Tuning an antibody Fv against a DjlA-like domain

A leucine near the start of a helix lies at the heart of this site, among aromatic and charged neighbors. The target is a co-chaperone DjlA N-terminal domain-containing protein from Candidatus Marinimicrobia, and the binder is an antibody Fv. All structures and binding effects here are computed, and none has been checked by experiment.

Target: MLIKYERAEDAFLAVAWAIVVADRVGSALERNFMHADVKSIALFNDYTEEEYSNMVGAMYMKANQTFLDESGVLIDERVLEMIAAVNDCLNSEDCLEVYRMAVGIACVDELCKEEIELLALLQSGLNIGETDAIEAHKEFKYMI

Starting Fv: VH: EVQLVESGGGLVQPGGSLRLSCAASGYTYSNDASHWVRQAPGKGLEWIGGISPKRGRTIFSPKFKGRFTISADTSKNTAYLQMNSLRAEDTAVYYCAREGGDIPFGYWGQGTLVTVSS VL: DIQMTQSPSSLSASVGDRVTITCRASSSIGSNFLHWYQQKPGKAPKLLIYSASTLQSGVPSRFSGSRSGTDFTLTISSLQPEDFATYYCQQFFSYFTFGQGTKVEIK

Here is the predicted structure of the unmutated complex.
Amino acid sequence: MLIKYERAEDAFLAVAWAIVVADRVGSALERNFMHADVKSIALFNDYTEEEYSNMVGAMYMKANQTFLDESGVLIDERVLEMIAAVNDCLNSEDCLEVYRMAVGIACVDELCKEEIELLALLQSGLNIGETDAIEAHKEFKYMI
Amino acid sequence: EVQLVESGGGLVQPGGSLRLSCAASGYTYSNDASHWVRQAPGKGLEWIGGISPKRGRTIFSPKFKGRFTISADTSKNTAYLQMNSLRAEDTAVYYCAREGGDIPFGYWGQGTLVTVSS
Amino acid sequence: DIQMTQSPSSLSASVGDRVTITCRASSSIGSNFLHWYQQKPGKAPKLLIYSASTLQSGVPSRFSGSRSGTDFTLTISSLQPEDFATYYCQQFFSYFTFGQGTKVEIK
């Protein structure tokens, strides 16, 4: 079963969901921070609240069929496939933007092991250079 | 035993301000998000917003953007709701609630009544 | 935001009756992002069921929760005198939205 994303919005939401389920601290409120962070991105500016909610829900169900198991836990080998599908869907500029989003959703100063590992996989799989990765983490400090 | 106690409610005139407090006891505050929920007389429950105490980050229901702020003092194990420019429709019982892990609103206080009237 | 529509808005039932309350989400909220609460007059809400189907500690086994698509169901298999209350569902998928409530009254 091959993972493939048709739209940039789908690729961004897949990454957002992967980060949120990797981080277990404050999971319900963390999901709402995810929603706030995603909705601040220009790609999502023109959607109504209902349209956004439908996209987010549809993408969660697709994640459960692809890179999450029935319990909502990341499937390691499918995570690499998901990142490859995101890379195939996005140009290099959008790969950097989705990486920046992922850093912002994750708790950078108190990142758990799972989030650190996932961000490393995203950096490698999306071809994010060391300088750009450092800049993305600096930007997170100003999102408080 | 976990207890949440709200305080600071009362009668206030329209246009006024009020600060509610939610003091927690029975466990460490640092990991649990705090939420504020209100219930107008005879009406249903309405989520106002919440705060992650570790990150200090807040989020509000879109309905409540602008007039209310939420803060926390982890050293006092207390969350606060600052309400400004109060209106008659803000009359309600205000509850605080705490997340425990992935169980939002597992713990509730008793509520404090805010009445906005001339 | 995601609206949660409960049905019925109220019902009358006798002790021993089977009671079913449905909560429908206006859009997909996943399988586990819903809670059920019980509220008695003058009291704070009390969590009954979390993550759609898991009973909170101390909640009697006559309460159960289930899901079919965007429909979530709370069932009380044999209603007891202490179960007359108002019941709320709450989604926590995107923000936190409560249903309007279902009042269960003695017939």

Numbering runs sequentially along each chain. Binder residues are marked HC (heavy chain) or LC (light chain), and unmarked residues belong to the target. Each mutant is compared with the baseline, the best design so far.

LC F93T changes a CDR-L3 ring that rests against Trp17, Val56, Gly57 and Tyr60 while its backbone hydrogen-bonds to His35. Predicted binding is weaker. The mutant has no reliable bound model, but threonine is probably too short and polar for this hydrophobic patch.

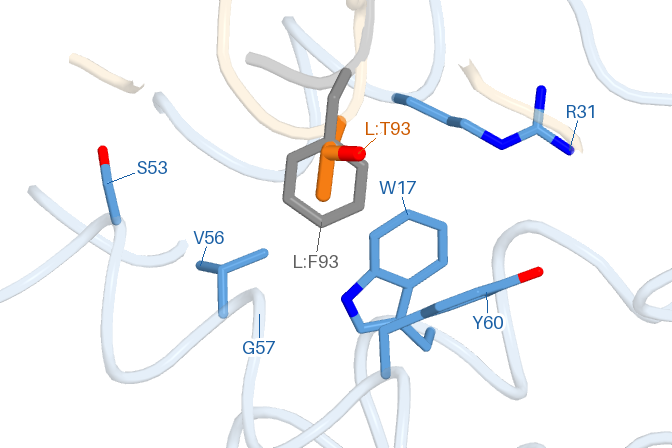
LC F93T near Trp17, Val56 and Tyr60, with the old side chain gray, the new one orange and target residues blue. In every panel, a dashed line is a polar contact in that particular model; some don't hold up in repeat predictions, and the text doesn't count them.

HC R57M replaces a CDR-H2 arginine that lies against Phe33 and pairs with Asp37. The change is predicted to be neutral, and the baseline stands. Methionine keeps the Phe33 contact, while HC Arg55 gains a salt bridge to Asp109 that may offset the lost one.

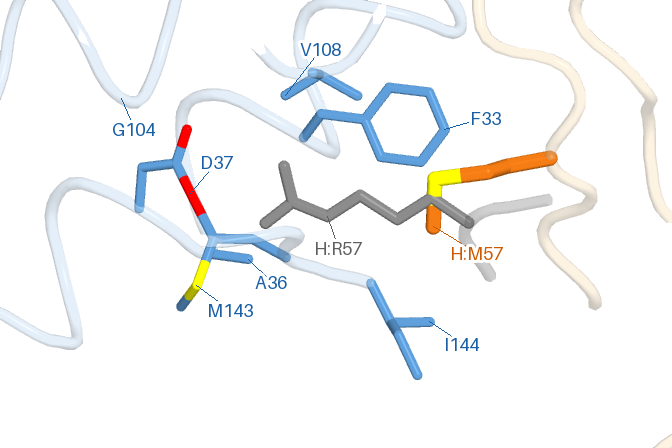
HC R57M beside Phe33 and Asp37.

LC F93L puts an aliphatic side chain where the ring meets Trp17, Val56, Gly57 and Tyr60. It is predicted to improve binding and becomes the baseline. Leucine keeps all these contacts except Gly57, along with the backbone bond to His35, and LC Asn32 gains a hydrogen bond to Tyr60. Taken with the threonine mutant, this suggests that the patch needs hydrophobic bulk but not a ring.

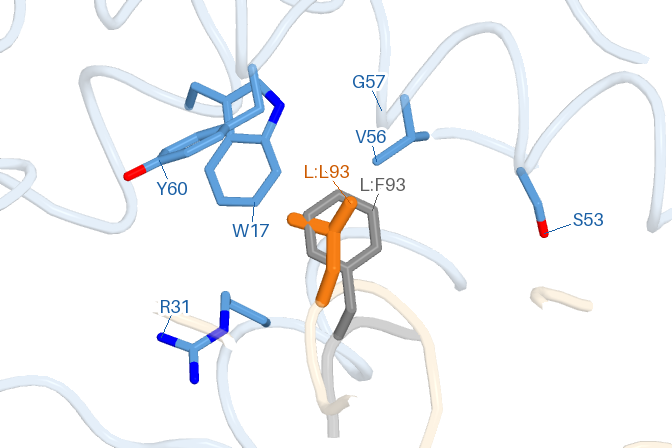
LC F93L among Trp17, Val56 and Tyr60.

HC E99Q neutralizes a CDR-H3 glutamate that touches Ala28 and hydrogen-bonds to the backbone of Ala28 and Leu29. This is predicted to be severely damaging, and no dependable pose emerges. Backbone NH groups at the start of a helix are free to donate hydrogen bonds, and a carboxylate likely caps them much better than an amide.

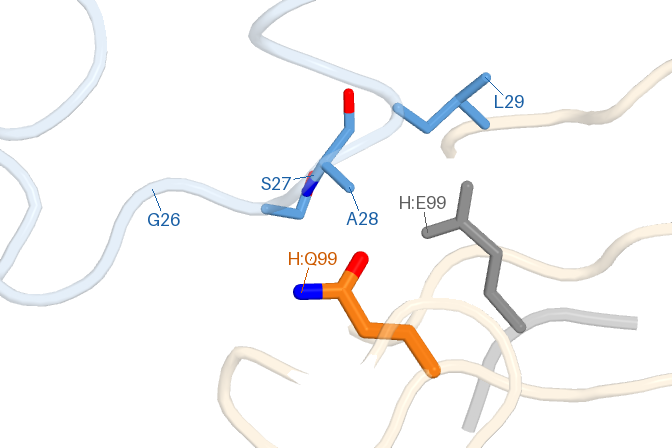
HC E99Q next to Ser27, Ala28 and Leu29.

HC I59R alters a CDR-H2 isoleucine nestled against Leu29, Asn32 and Phe33. Predicted binding is far weaker. The bound arrangement becomes uncertain, plausibly because a long, charged side chain cannot settle on this largely nonpolar surface.

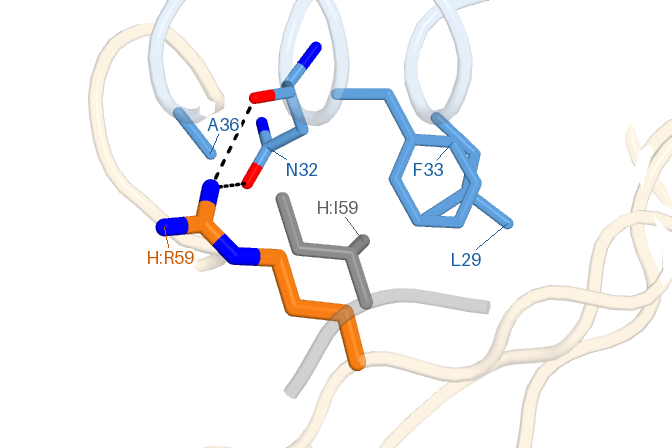
HC I59R facing Leu29, Asn32 and Phe33.

LC F33Y adds a hydroxyl to the CDR-L1 ring that contacts Trp17, Arg31 and Tyr60. The change is predicted to impair binding. Tyrosine retains Arg31 and Tyr60 but loses Trp17, and both the bond from LC Asn32 to Tyr60 and the salt bridge from HC Arg55 to Glu30 disappear. The hydroxyl may push the ring out of a snug fit.

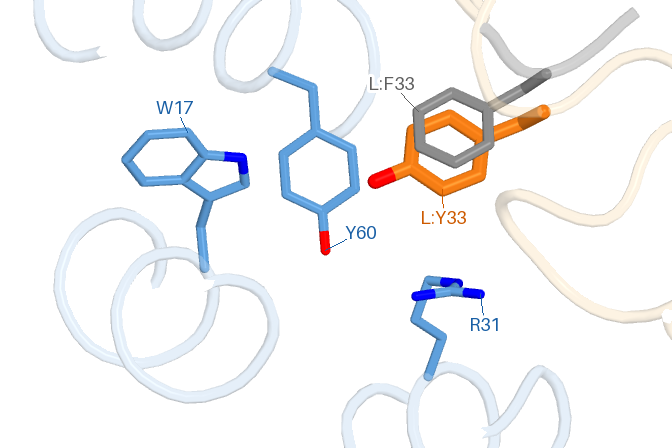
LC F33Y with Trp17, Arg31 and Tyr60.

LC F33D exchanges the same ring, with its contacts to Trp17, Arg31 and Tyr60, for a short acid. It is predicted to be strongly deleterious and gives no trustworthy complex. Any attraction to Arg31 apparently cannot repay the loss of packing against the target's aromatics.

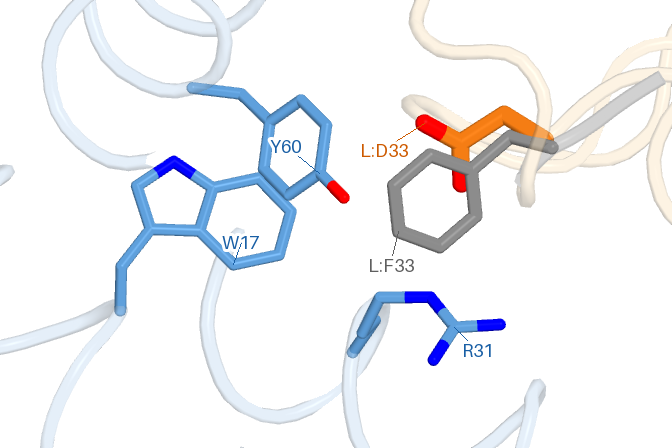
LC F33D, laid onto the earlier design's pose, near Trp17, Arg31 and Tyr60.

LC Y95G removes a CDR-L3 side chain that hydrogen-bonds to Lys39, at a position whose backbone bonds to Asn32. The mutant is predicted to be advantageous and is carried forward. The backbone bond survives, and LC Phe96 now reaches Asn32 as well. Glycine may let the loop sit closer to the helix, which could be worth more than the bond to Lys39.

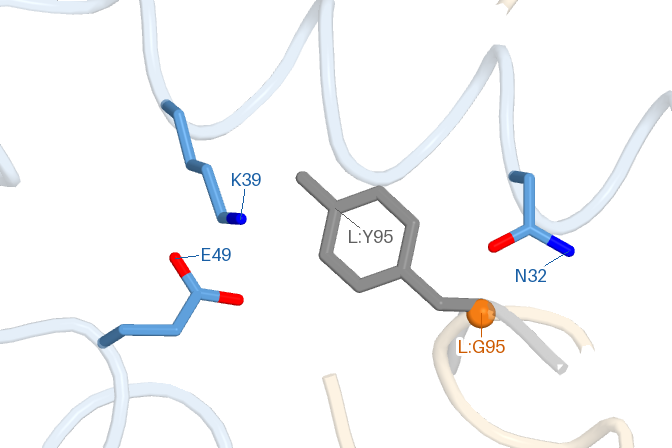
LC Y95G near Asn32 and Lys39.

HC G50N introduces a side chain at a CDR-H2 glycine that only grazes Leu29. Predicted binding is much weaker. With no convincing pose the cause is uncertain, but asparagine probably intrudes on the space that Leu29 needs.

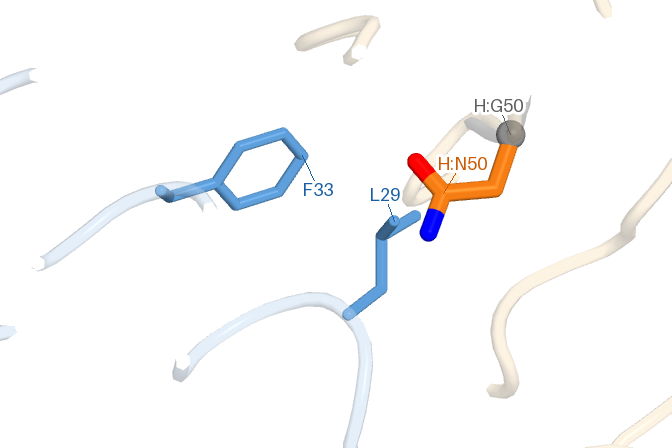
HC G50N, placed on the earlier design's pose, beside Leu29 and Phe33.

LC F96R changes the CDR-L3 ring covering Ala28, Leu29 and Asn32. It is predicted to be highly damaging, and the Fv finds no well-defined placement. Burying a positive charge against these mostly nonpolar residues is the likely cost.

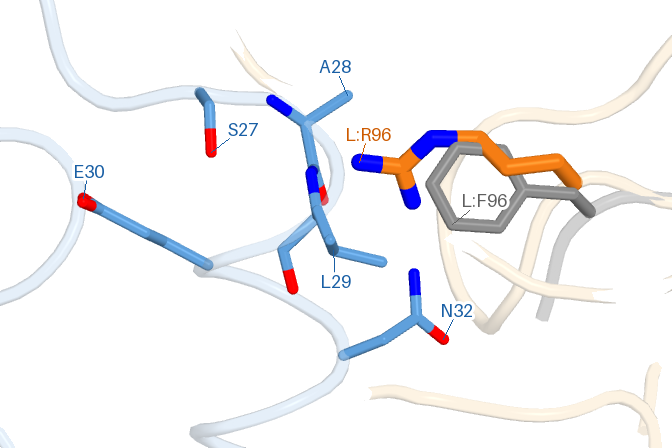
LC F96R, superposed on the earlier design's pose, near Ala28, Leu29 and Asn32.

LC F92L shrinks a CDR-L3 ring that leans on Ala28. This is predicted to impair binding sharply. Leucine still touches Ala28, so the local contacts do not explain the result. Farther away, hydrogen bonds from LC Ser27 to Asn54 and from LC Asn32 to Tyr60 vanish, hinting that the light chain shifts.

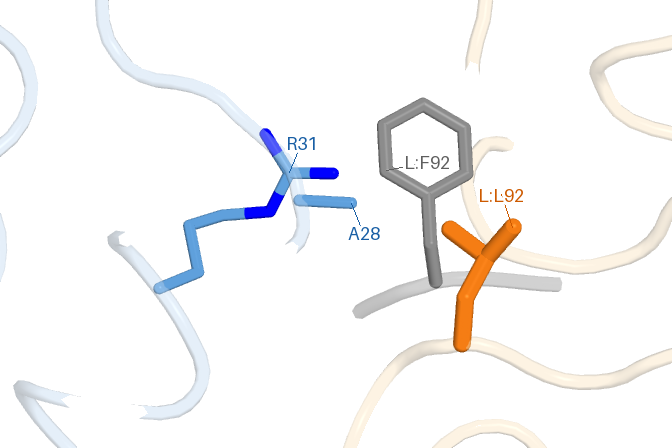
LC F92L beside Ala28 and Arg31.

LC G30A adds a methyl group to a CDR-L1 glycine that brushes Tyr60 and Met61. The change is predicted to be strongly deleterious. Alanine makes no lasting contact, LC Phe33 loses Trp17 and Arg31, and LC Asn32 lets go of Tyr60. The loop may depend on a backbone shape that glycine adopts most easily.

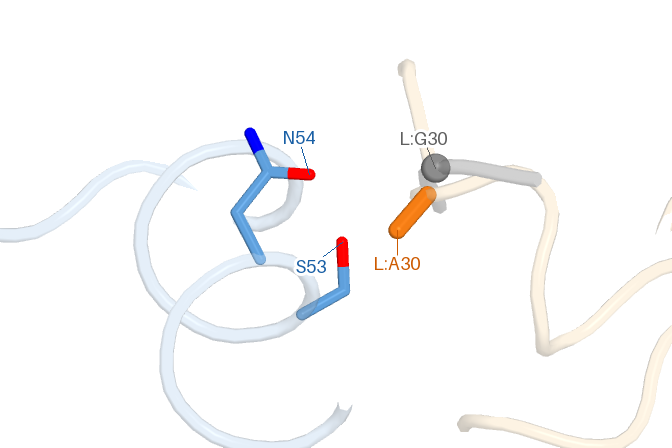
LC G30A, with the old binder laid onto the new pose, near Ser53 and Asn54.

LC F92D places an acid where the phenylalanine meets Ala28. Predicted binding is stronger, and this mutant takes over as the baseline. Aspartate keeps the Ala28 contact and engages Arg31 through both a salt bridge and a backbone hydrogen bond. Since leucine fares badly here, the gain probably comes from charge pairing rather than smaller size.

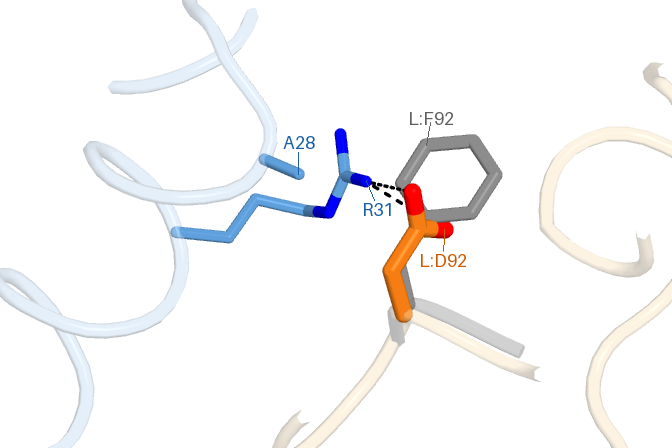
LC F92D with Ala28 and Arg31.

LC F33S puts a small polar residue in place of the ring lying against Trp17, Arg31 and Tyr60. Predicted binding is far weaker. Serine scarcely reaches Tyr60, and LC Ser94 loses its contact with His35, although LC Asp92 gains a backbone bond to Asn32. Like tyrosine and aspartate, serine seems unable to reproduce the nonpolar fit of phenylalanine.

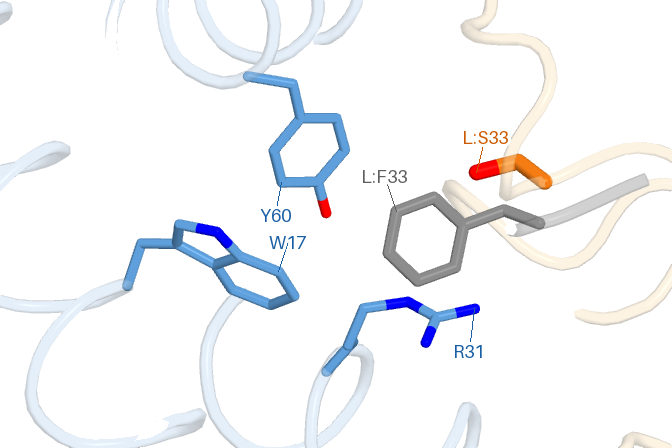
LC F33S near Trp17, Arg31 and Tyr60.

HC R55N shortens a CDR-H2 arginine that touches Glu30, Phe33 and Val108 and forms a salt bridge with Glu30. The change is predicted to be beneficial and joins the baseline. Asparagine only skims Asp109, while HC Lys54 takes over the pairing with Glu30. Relief of crowding among the loop's positive charges is possible, but the contacts give no clear explanation.

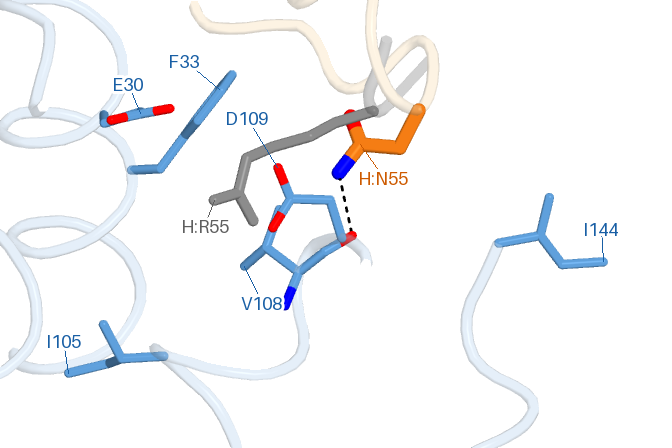
HC R55N near Glu30, Phe33, Val108 and Asp109.

LC F96L swaps the ring on Ala28, Leu29 and Asn32 for a smaller hydrophobic group. It is predicted to improve binding and is kept. Leucine contacts only Ala28, so added packing does not account for the gain. It may simply fit with less strain while staying nonpolar, as arginine does not.

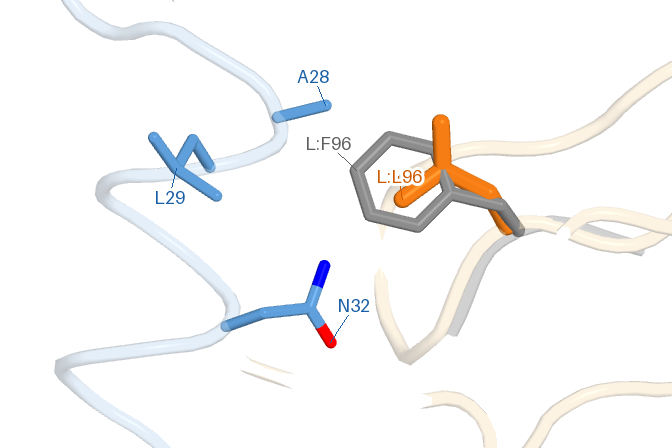
LC F96L beside Ala28, Leu29 and Asn32.

The best design combines HC R55N with LC F92D/F93L/Y95G/F96L. Its predicted binding is much stronger than that of the starting Fv, and its interface is modeled with confidence. In this model HC Asn55 hydrogen-bonds to the Val108 backbone and HC Lys54 pairs with Asp109, so the details at that edge vary between models.

Final Fv: VH: EVQLVESGGGLVQPGGSLRLSCAASGYTYSNDASHWVRQAPGKGLEWIGGISPKNGRTIFSPKFKGRFTISADTSKNTAYLQMNSLRAEDTAVYYCAREGGDIPFGYWGQGTLVTVSS VL: DIQMTQSPSSLSASVGDRVTITCRASSSIGSNFLHWYQQKPGKAPKLLIYSASTLQSGVPSRFSGSRSGTDFTLTISSLQPEDFATYYCQQDLSGLTFGQGTKVEIK

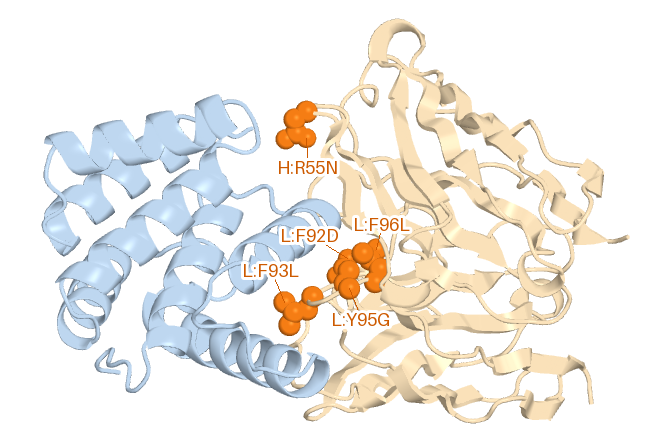
The final complex, with the target pale blue, the binder pale orange and side chains that differ from the start shown as orange spheres.

The predictions favor a binder that caps the helix at Ala28 and Leu29 with a carboxylate, HC Glu99, and surrounds that end with nonpolar residues: HC Ile59 against Asn32 and Phe33, LC Leu96 against Ala28, and HC Gly50 leaving room for Leu29. On the neighboring aromatic patch they favor phenylalanine at LC 33 against Trp17 and Tyr60, leucine at LC 93 against Trp17 and Val56, and aspartate at LC 92 to pair with Arg31. Glycine is preferred at LC 30 and LC 95, and asparagine over arginine at HC 55, while the salt bridge from HC 57 appears dispensable. They argue against neutralizing the helix cap, adding side chains at HC 50 or LC 30, putting leucine at LC 92, and bringing polar or charged groups into the hydrophobic contacts at HC 59, LC 33, LC 93 and LC 96.